# Substitutions in a minibinder directed against a Kyanoviridae homing endonuclease

A helix-borne tyrosine, flanked by an arginine and an aspartate, marked the binding site on the target, a homing endonuclease from Kyanoviridae (possibly a single domain of it). The binder was a 68-residue minibinder.

Target sequence: MSTTGRVSGKSNTFCIQYWKVGDAANPKVMRRINADGMVISAKKYDEVFFYNRMEHAIDDMRWFYDNGFDGKIKKCCKGRNGNFWLI

Starting binder sequence: MKKKRKYTVVTVERLIVLKEEAKEVIEELKKILIKLGALSWSFFLRPVKGDPNLEYLFIYIEYEVEEN

Predicted starting complex, target first:
């Protein structure tokens, strides 16, 4: 369980956009990493994993890079009908 | 009609550096960020799996932009 303090101020809802190395045309947004190492993507805003501490997002980005993924930490905004878009 | 809004942008960049050079790289990056007028920054070093001589250097940068 990774519980940390919240970032105060304006809504900074950071998430991880990831893709397999060599497959940048198919980016996904992280929902969770299963115990067996399978990464499950988010299809809707309510499924997106949001970080409230940058240190935790950094630790997870390290995992992605170490496990054959590339990615970026991005801000995730709620869209229409439960969708999302990244900044 | 020149109503300007200012807002904060956050970006996180990644480098791979030699562990022995990480401090020097960070100090040079600080000089660059100060010169560019960044509002704040943070550096995070993390091991690279399988290579004890390399580290990921994550660079968190906050800076201000003006809306056109």
């Amino acid at each position: 369980m990774s519980t940390t303090g919240r970032v105060s101020g304006k809504s900074n809802t950071f998430c991880i956009q990831y893709w397999k190395v060599g497959d940048a045309a198919n980016p996904k947004v992280m929902r969770r990493i299963n115990a067996d190492g399978m990464v499950i993507s988010a299809k809707k805003y309510d499924e997106v994993f949001f970080y409230n501490r940058m240190e935790h997002a950094i630790d997870d980005m390290r995992w992605f890079y170490d496990n054959g993924f590339d990615g970026k930490i991005k801000k995730c905004c709620k869209g229409r009908n439960g969708n999302f878009w990244l900044i | 009609m020149k109503k300007k809004r200012k807002y904060t942008v956050v970006t996180v960049e990644r480098l791979i550096v030699l562990k022995e050079e990480a401090k020097e790289v960070i100090e040079e990056l600080k000089k660059i960020l100060i010169k560019l007028g960044a509002l704040s920054w943070s550096f995070f070093l993390r091991p690279v799996k399988g290579d004890p001589n390399l580290e990921y250097l994550f660079i968190y940068i906050e800076y201000e932009v003006e809306e056109n």

All structures and outcomes were computational, with each verdict resting on a prediction rather than an assay.

In the starting model, binder strand 1 (V10, V12, R14) touched target F14, M54, I73 and Y65. Strand 2 (F44, R46, P47), a loop (K49) and strand 3 (Y56, F58, Y60) covered the target's helical surface from M54 to D66. Each mutant was made from and compared with the incumbent, the best design at that point. All substitutions were in the binder.

## Y56F

Weaker binding was computed for Y56F. Binder Y56 had rested against target R62, Y65 and D66 and hydrogen-bonded to D66. The mutant could not be placed reliably on the target. Since phenylalanine lacks only the hydroxyl, that bond probably mattered.

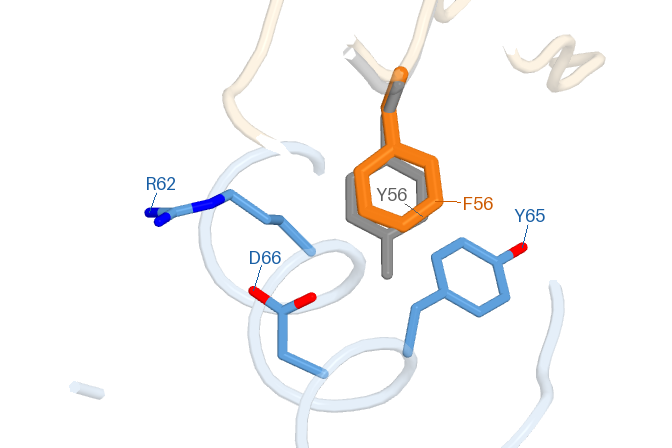
Y56F beside target R62, Y65 and D66, with the old side chain in gray, the new one in orange and target residues in blue. Here and below, any dashes link polar atoms that lie close in one sampled model; the text goes by what most predictions agree on, which may be fewer bonds.

## F44M/R46A

F44M/R46A produced looser predicted binding than the incumbent. On strand 2, F44 had covered target M54, E55 and I58, while R46 lay along target I58 and R62 and formed a salt bridge with D59. No dependable pose emerged, and the loss of the ring could not be separated from that of the charge.

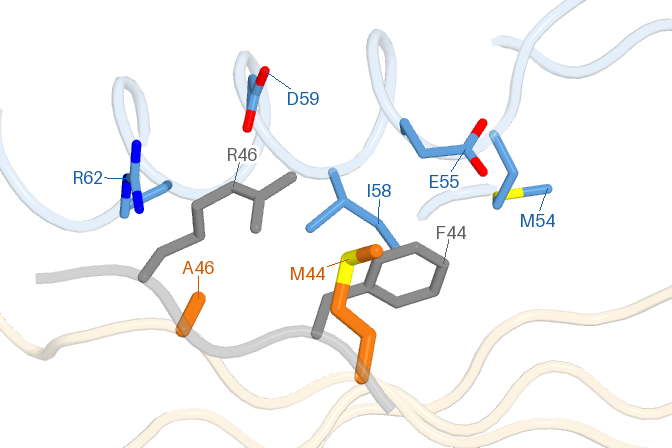
F44M/R46A with target M54, E55, I58, D59 and R62.

## V12I/K49R

V12I/K49R impaired modelled binding. Binder V12 had sat against target M54 and I73, and K49 had touched target D66 and hydrogen-bonded to it through the backbone. Both substitutions were conservative but added bulk. With the mutant's placement uncertain, the contacts did not explain the result.

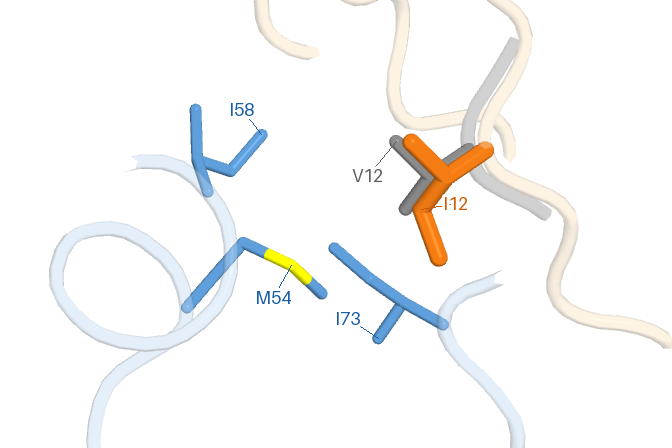
V12I with target M54, I58 and I73.

## V10K/Y56A

V10K/Y56A appeared to hurt predicted binding, and its pose was unresolved. Lysine put a charge where valine had touched target F14, and alanine removed the ring and hydroxyl that had engaged target R62, Y65 and D66. Either could have been responsible.

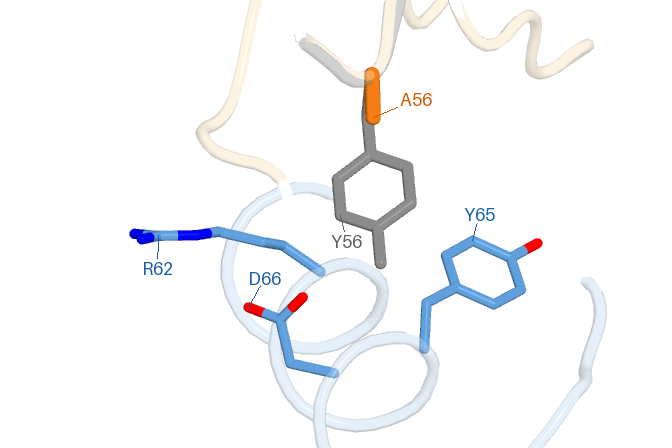
Y56A, laid onto the earlier design's pose, with target R62, Y65 and D66.

## Y56D/Y60V

Against the incumbent, Y56D/Y60V lost on predicted affinity. Both strand 3 tyrosines were replaced, and no trustworthy complex resulted. Aspartate could have been repelled by target D66, while valine may have been too short to reach target M54 as Y60 had.

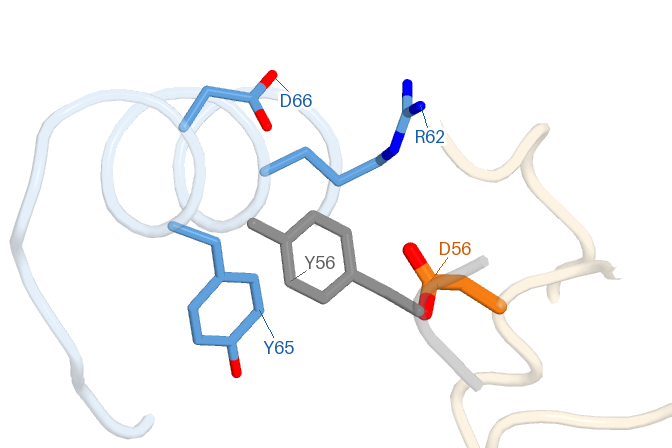
Y56D with target R62, Y65 and D66.

## V10M

V10M was predicted to benefit binding and became the incumbent. Valine had touched only target F14, whereas methionine also reached target I73, K74 and K75. The longer, flexible side chain presumably buried more nonpolar surface along this target strand, where even lysines offer hydrocarbon stems.

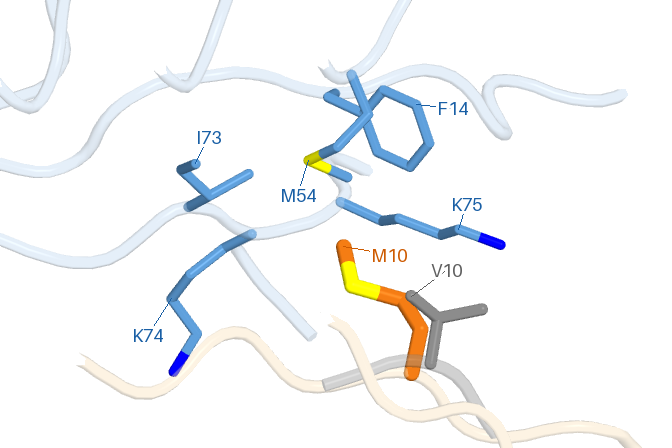
V10M with target F14, M54, I73, K74 and K75.

## Y56L

Much weaker binding was computed for Y56L, with no reliable pose. Leucine is hydrophobic but offers neither a flat ring for target R62 and Y65 nor a hydroxyl for target D66. Together with Y56F, this suggested that hydrophobicity alone was insufficient here.

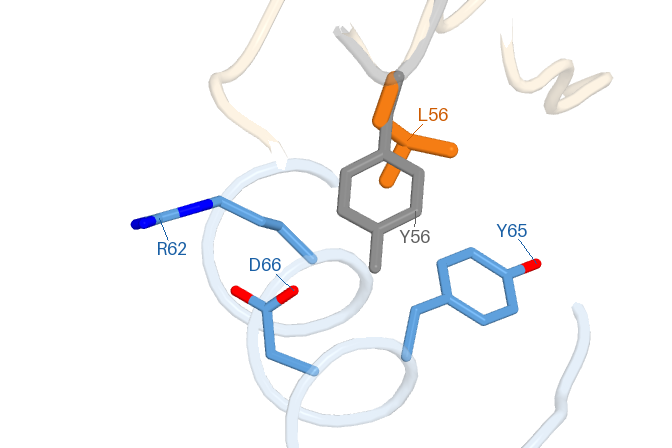
Y56L, laid onto the earlier design's pose, with target R62, Y65 and D66.

## R14S

R14S produced predicted binding roughly equivalent to the incumbent's and was not retained. Binder R14 had leaned on target Y65. Serine kept that contact and added a hydrogen bond to it, while binder M10 lost touch with target K74. The arginine's length and charge seemed dispensable.

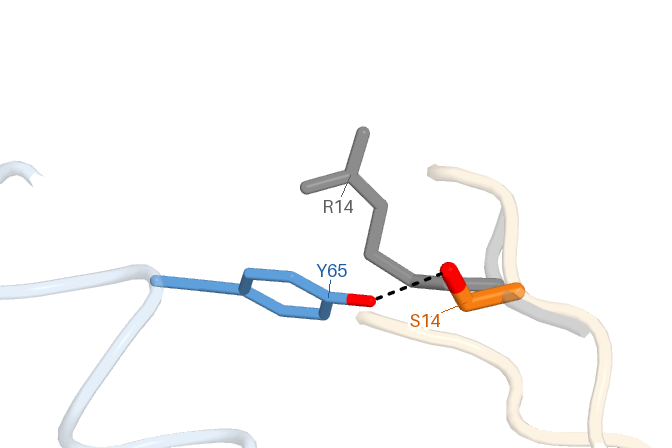
R14S beside target Y65.

## R46Y

R46Y severely impaired modelled binding and left the binder's position uncertain. Tyrosine could not reproduce the salt bridge to target D59, and its rigid ring may have fitted poorly where arginine had run along target I58 and R62.

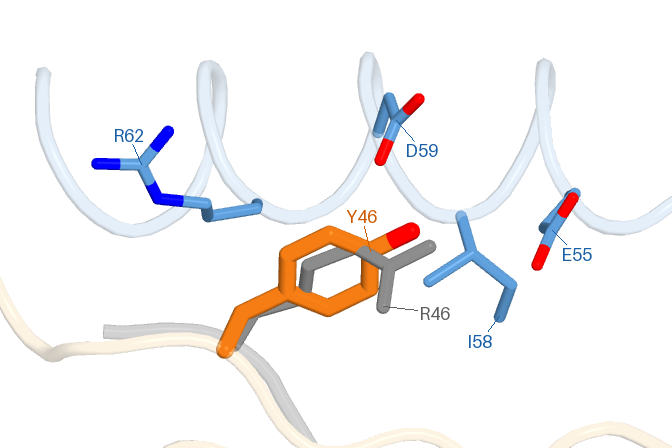
R46Y, laid onto the earlier design's pose, with target E55, I58, D59 and R62.

## E13K/R14K

E13K/R14K appeared to hurt predicted binding greatly, and no credible pose was obtained. In the incumbent, E13 formed a salt bridge with target K72, and R14 touched target Y65. Because position 14 had tolerated serine, the charge reversal facing K72 was the likelier cause, although it was not tested alone.

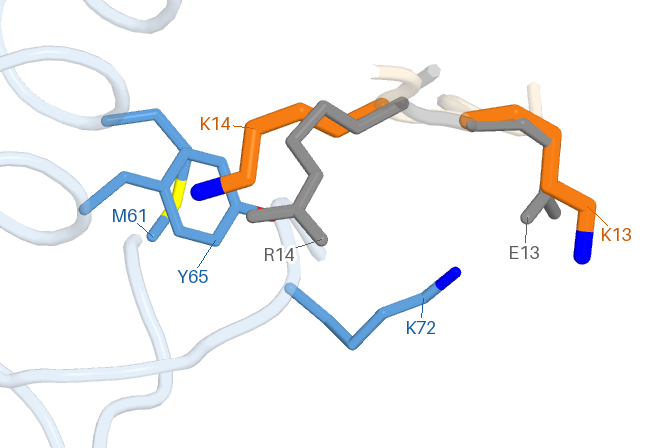
E13K/R14K, laid onto the earlier design's pose, with target M61, Y65 and K72.

## R14T/F44Y

R14T/F44Y won on predicted affinity and replaced the incumbent. Threonine kept the contact with target Y65 and added a hydrogen bond, while Y44 covered target M54, E55 and I58 as phenylalanine had. Binder T11 also gained a hydrogen bond to target K72. Serine had made a similar bond to Y65 without benefit, so that bond was not an obvious explanation, and neither substitution could be credited individually.

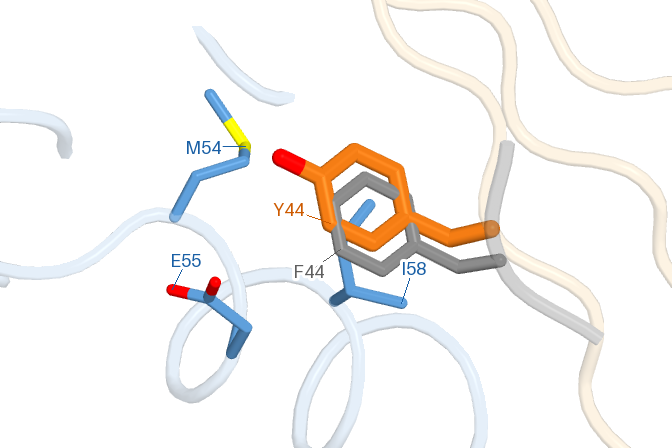
F44Y with target M54, E55 and I58.

## S40K/S42R

S40K/S42R was predicted to favor binding and was carried forward. Neither strand 2 serine had made steady contact with the target, nor did K40, but R42 formed a salt bridge with target E55. Meanwhile, binder M10 lost target K75, and the hydrogen bonds from T11 and the V12 backbone to target K72 disappeared. Added positive charge near an acidic patch may have outweighed these losses.

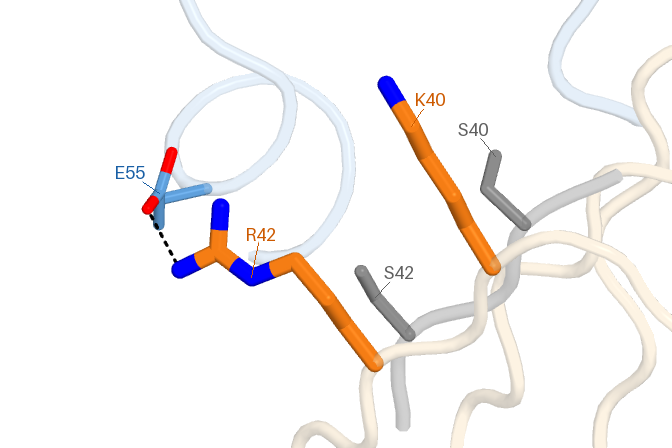
S40K/S42R with target E55.

## T14N/R42E

Far weaker binding was computed for T14N/R42E, which could not be positioned with confidence. Asparagine replaced the threonine bonded to target Y65, and glutamate replaced the arginine paired with target E55. Repulsion between the glutamates was plausible, but a contribution from N14 could not be excluded.

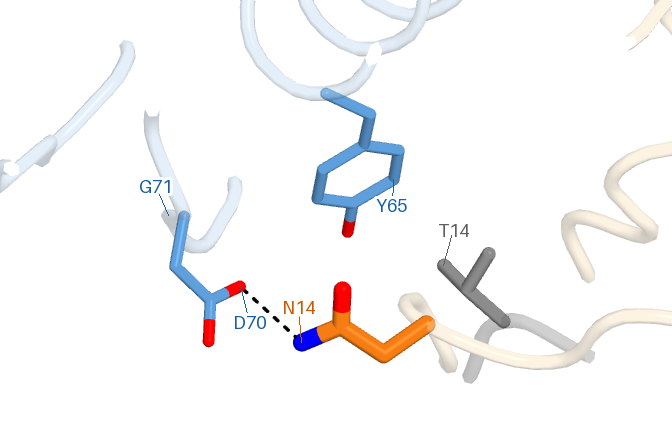
T14N with target Y65, D70 and G71.

## Y56Q/Y60E

Y56Q/Y60E produced much looser predicted binding than the incumbent, without a dependable pose. Glutamine can donate a hydrogen bond but has no ring to lay against target R62 and Y65. Glutamate put a charge where Y60 had touched the nonpolar target M54. Their separate effects remained unknown.

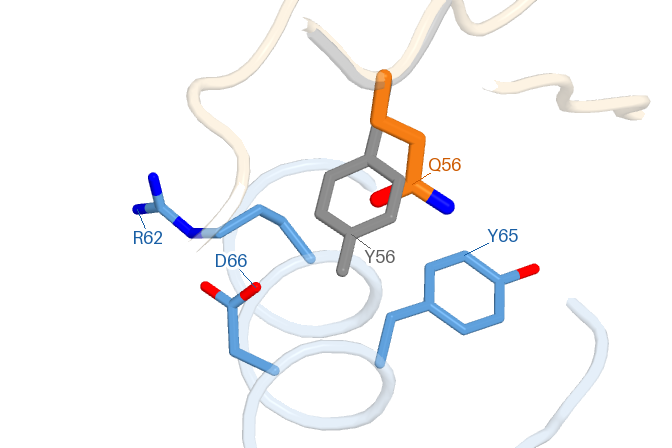
Y56Q, laid onto the earlier design's pose, with target R62, Y65 and D66.

## M10F/T14A

M10F/T14A improved modelled binding and became the incumbent. By this stage M10 touched only target F14, whereas phenylalanine contacted F14, I73, K74 and K75. Alanine stayed against target Y65 without the hydrogen bond, and binder R42 lost its salt bridge to target E55. Broader packing by the ring may have driven the gain, and neither lost polar contact appeared essential.

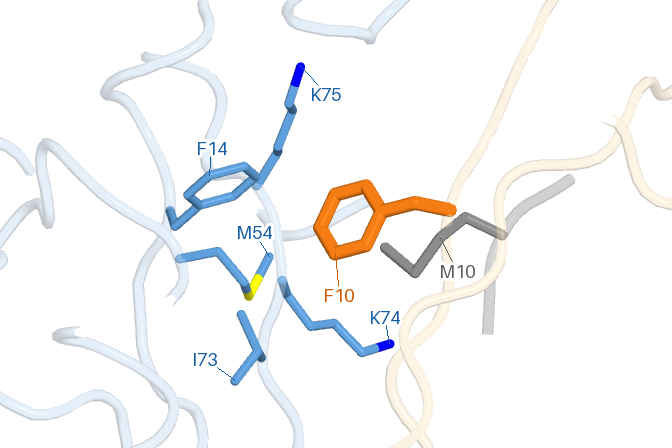
M10F with target F14, M54, I73, K74 and K75.

## F10M/E21N

F10M/E21N appeared to hurt predicted binding. Methionine kept target F14 and K75 but gave up I73 and K74. Position 21, in the binder's helix, made no steady target contact as either residue. The result was consistent with a preference for phenylalanine at position 10, although an indirect effect of E21N remained possible.

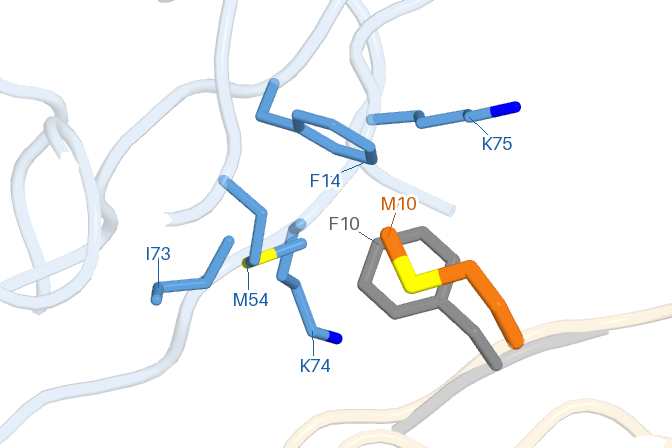
F10M with target F14, M54, I73, K74 and K75.

## P47V/Y56E

Against the incumbent, P47V/Y56E lost heavily on predicted affinity, and its pose was undetermined. Binder P47 had made a backbone hydrogen bond to target R62, which proline's rigidity may have helped to orient. Glutamate at position 56 removed the ring and would have brought negative charge near target D66. Either substitution could have caused the loss.

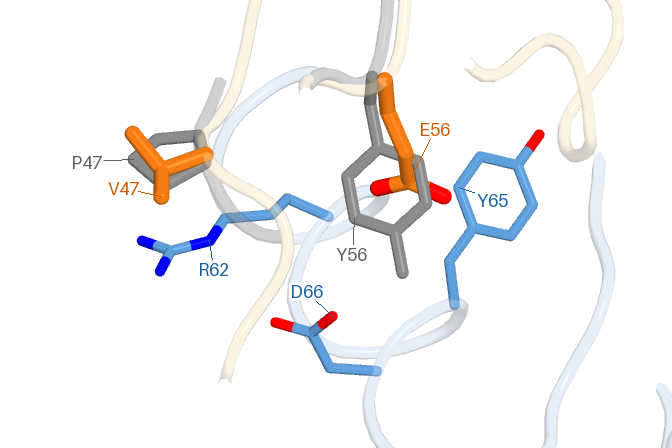
P47V/Y56E, laid onto the earlier design's pose, with target R62, Y65 and D66.

## R46Y/Y60T

R46Y/Y60T was predicted to be strongly detrimental to binding and gave no reliable complex. It removed the arginine paired with target D59 and shortened the side chain touching target M54. R46Y alone had already caused a large loss, so little could be inferred about Y60T.

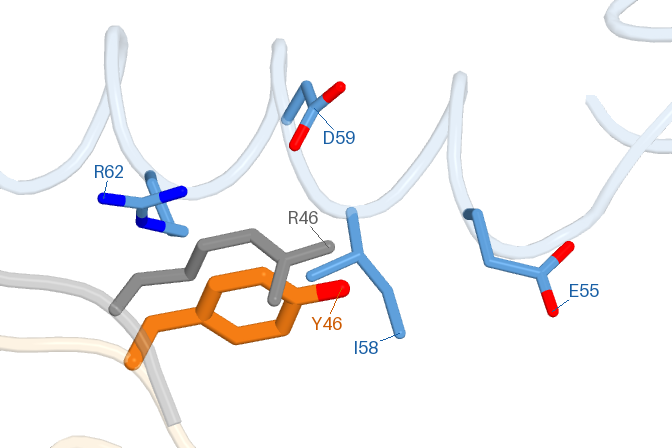
R46Y with target E55, I58, D59 and R62.

## Final design

The best design was the M10F/T14A mutant, which differed from the start by V10F/R14A/S40K/S42R/F44Y. Its predicted binding was far better than that of the starting binder, and its interface was modelled with confidence, including the hydrogen bond from binder T11 to target K72.

Final binder sequence: MKKKRKYTVFTVEALIVLKEEAKEVIEELKKILIKLGALKWRFYLRPVKGDPNLEYLFIYIEYEVEEN

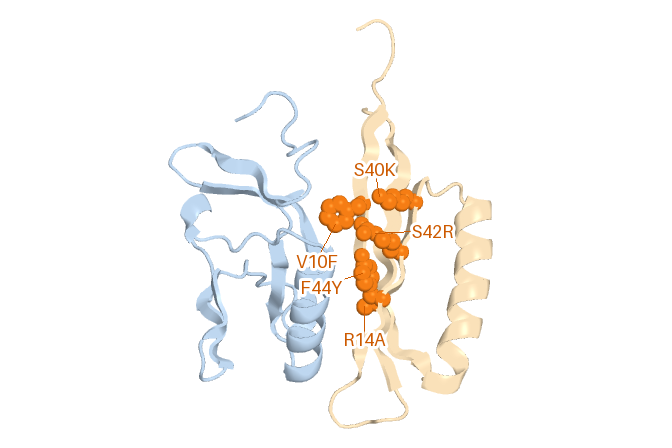
The final complex, with the target in pale blue, the binder in pale orange and side chains that differ from the start as orange spheres.

## What the predictions favored

Along the target's helical surface, the predictions favored tyrosine at binder position 56, with its ring against target R62 and Y65 and a hydrogen bond to D66, and arginine at 46, paired with target D59. Every mutant that replaced either fared worse. Aromatic residues at binder positions 44, 58 and 60 covered target M54, I58 and M61, and binder P47 and K49 supplied backbone hydrogen bonds. Position 58 was never varied, and the others in this group were changed only in combination.

At the target's strand, the predictions favored a large hydrophobic residue at binder position 10, with phenylalanine in the best design. Valine at 12 and glutamate at 13, the latter paired with target K72, were retained. Position 14 accommodated serine, threonine or alanine against target Y65, and basic residues at 40 and 42 were favored as a pair, although their salt bridge through R42 did not persist.

The clearest changes to avoid were replacing binder Y56, even with phenylalanine, and putting tyrosine in place of R46. Paired substitutions also cautioned against like charges facing each other, such as lysine opposite target K72 or acidic residues opposite target E55 and D66.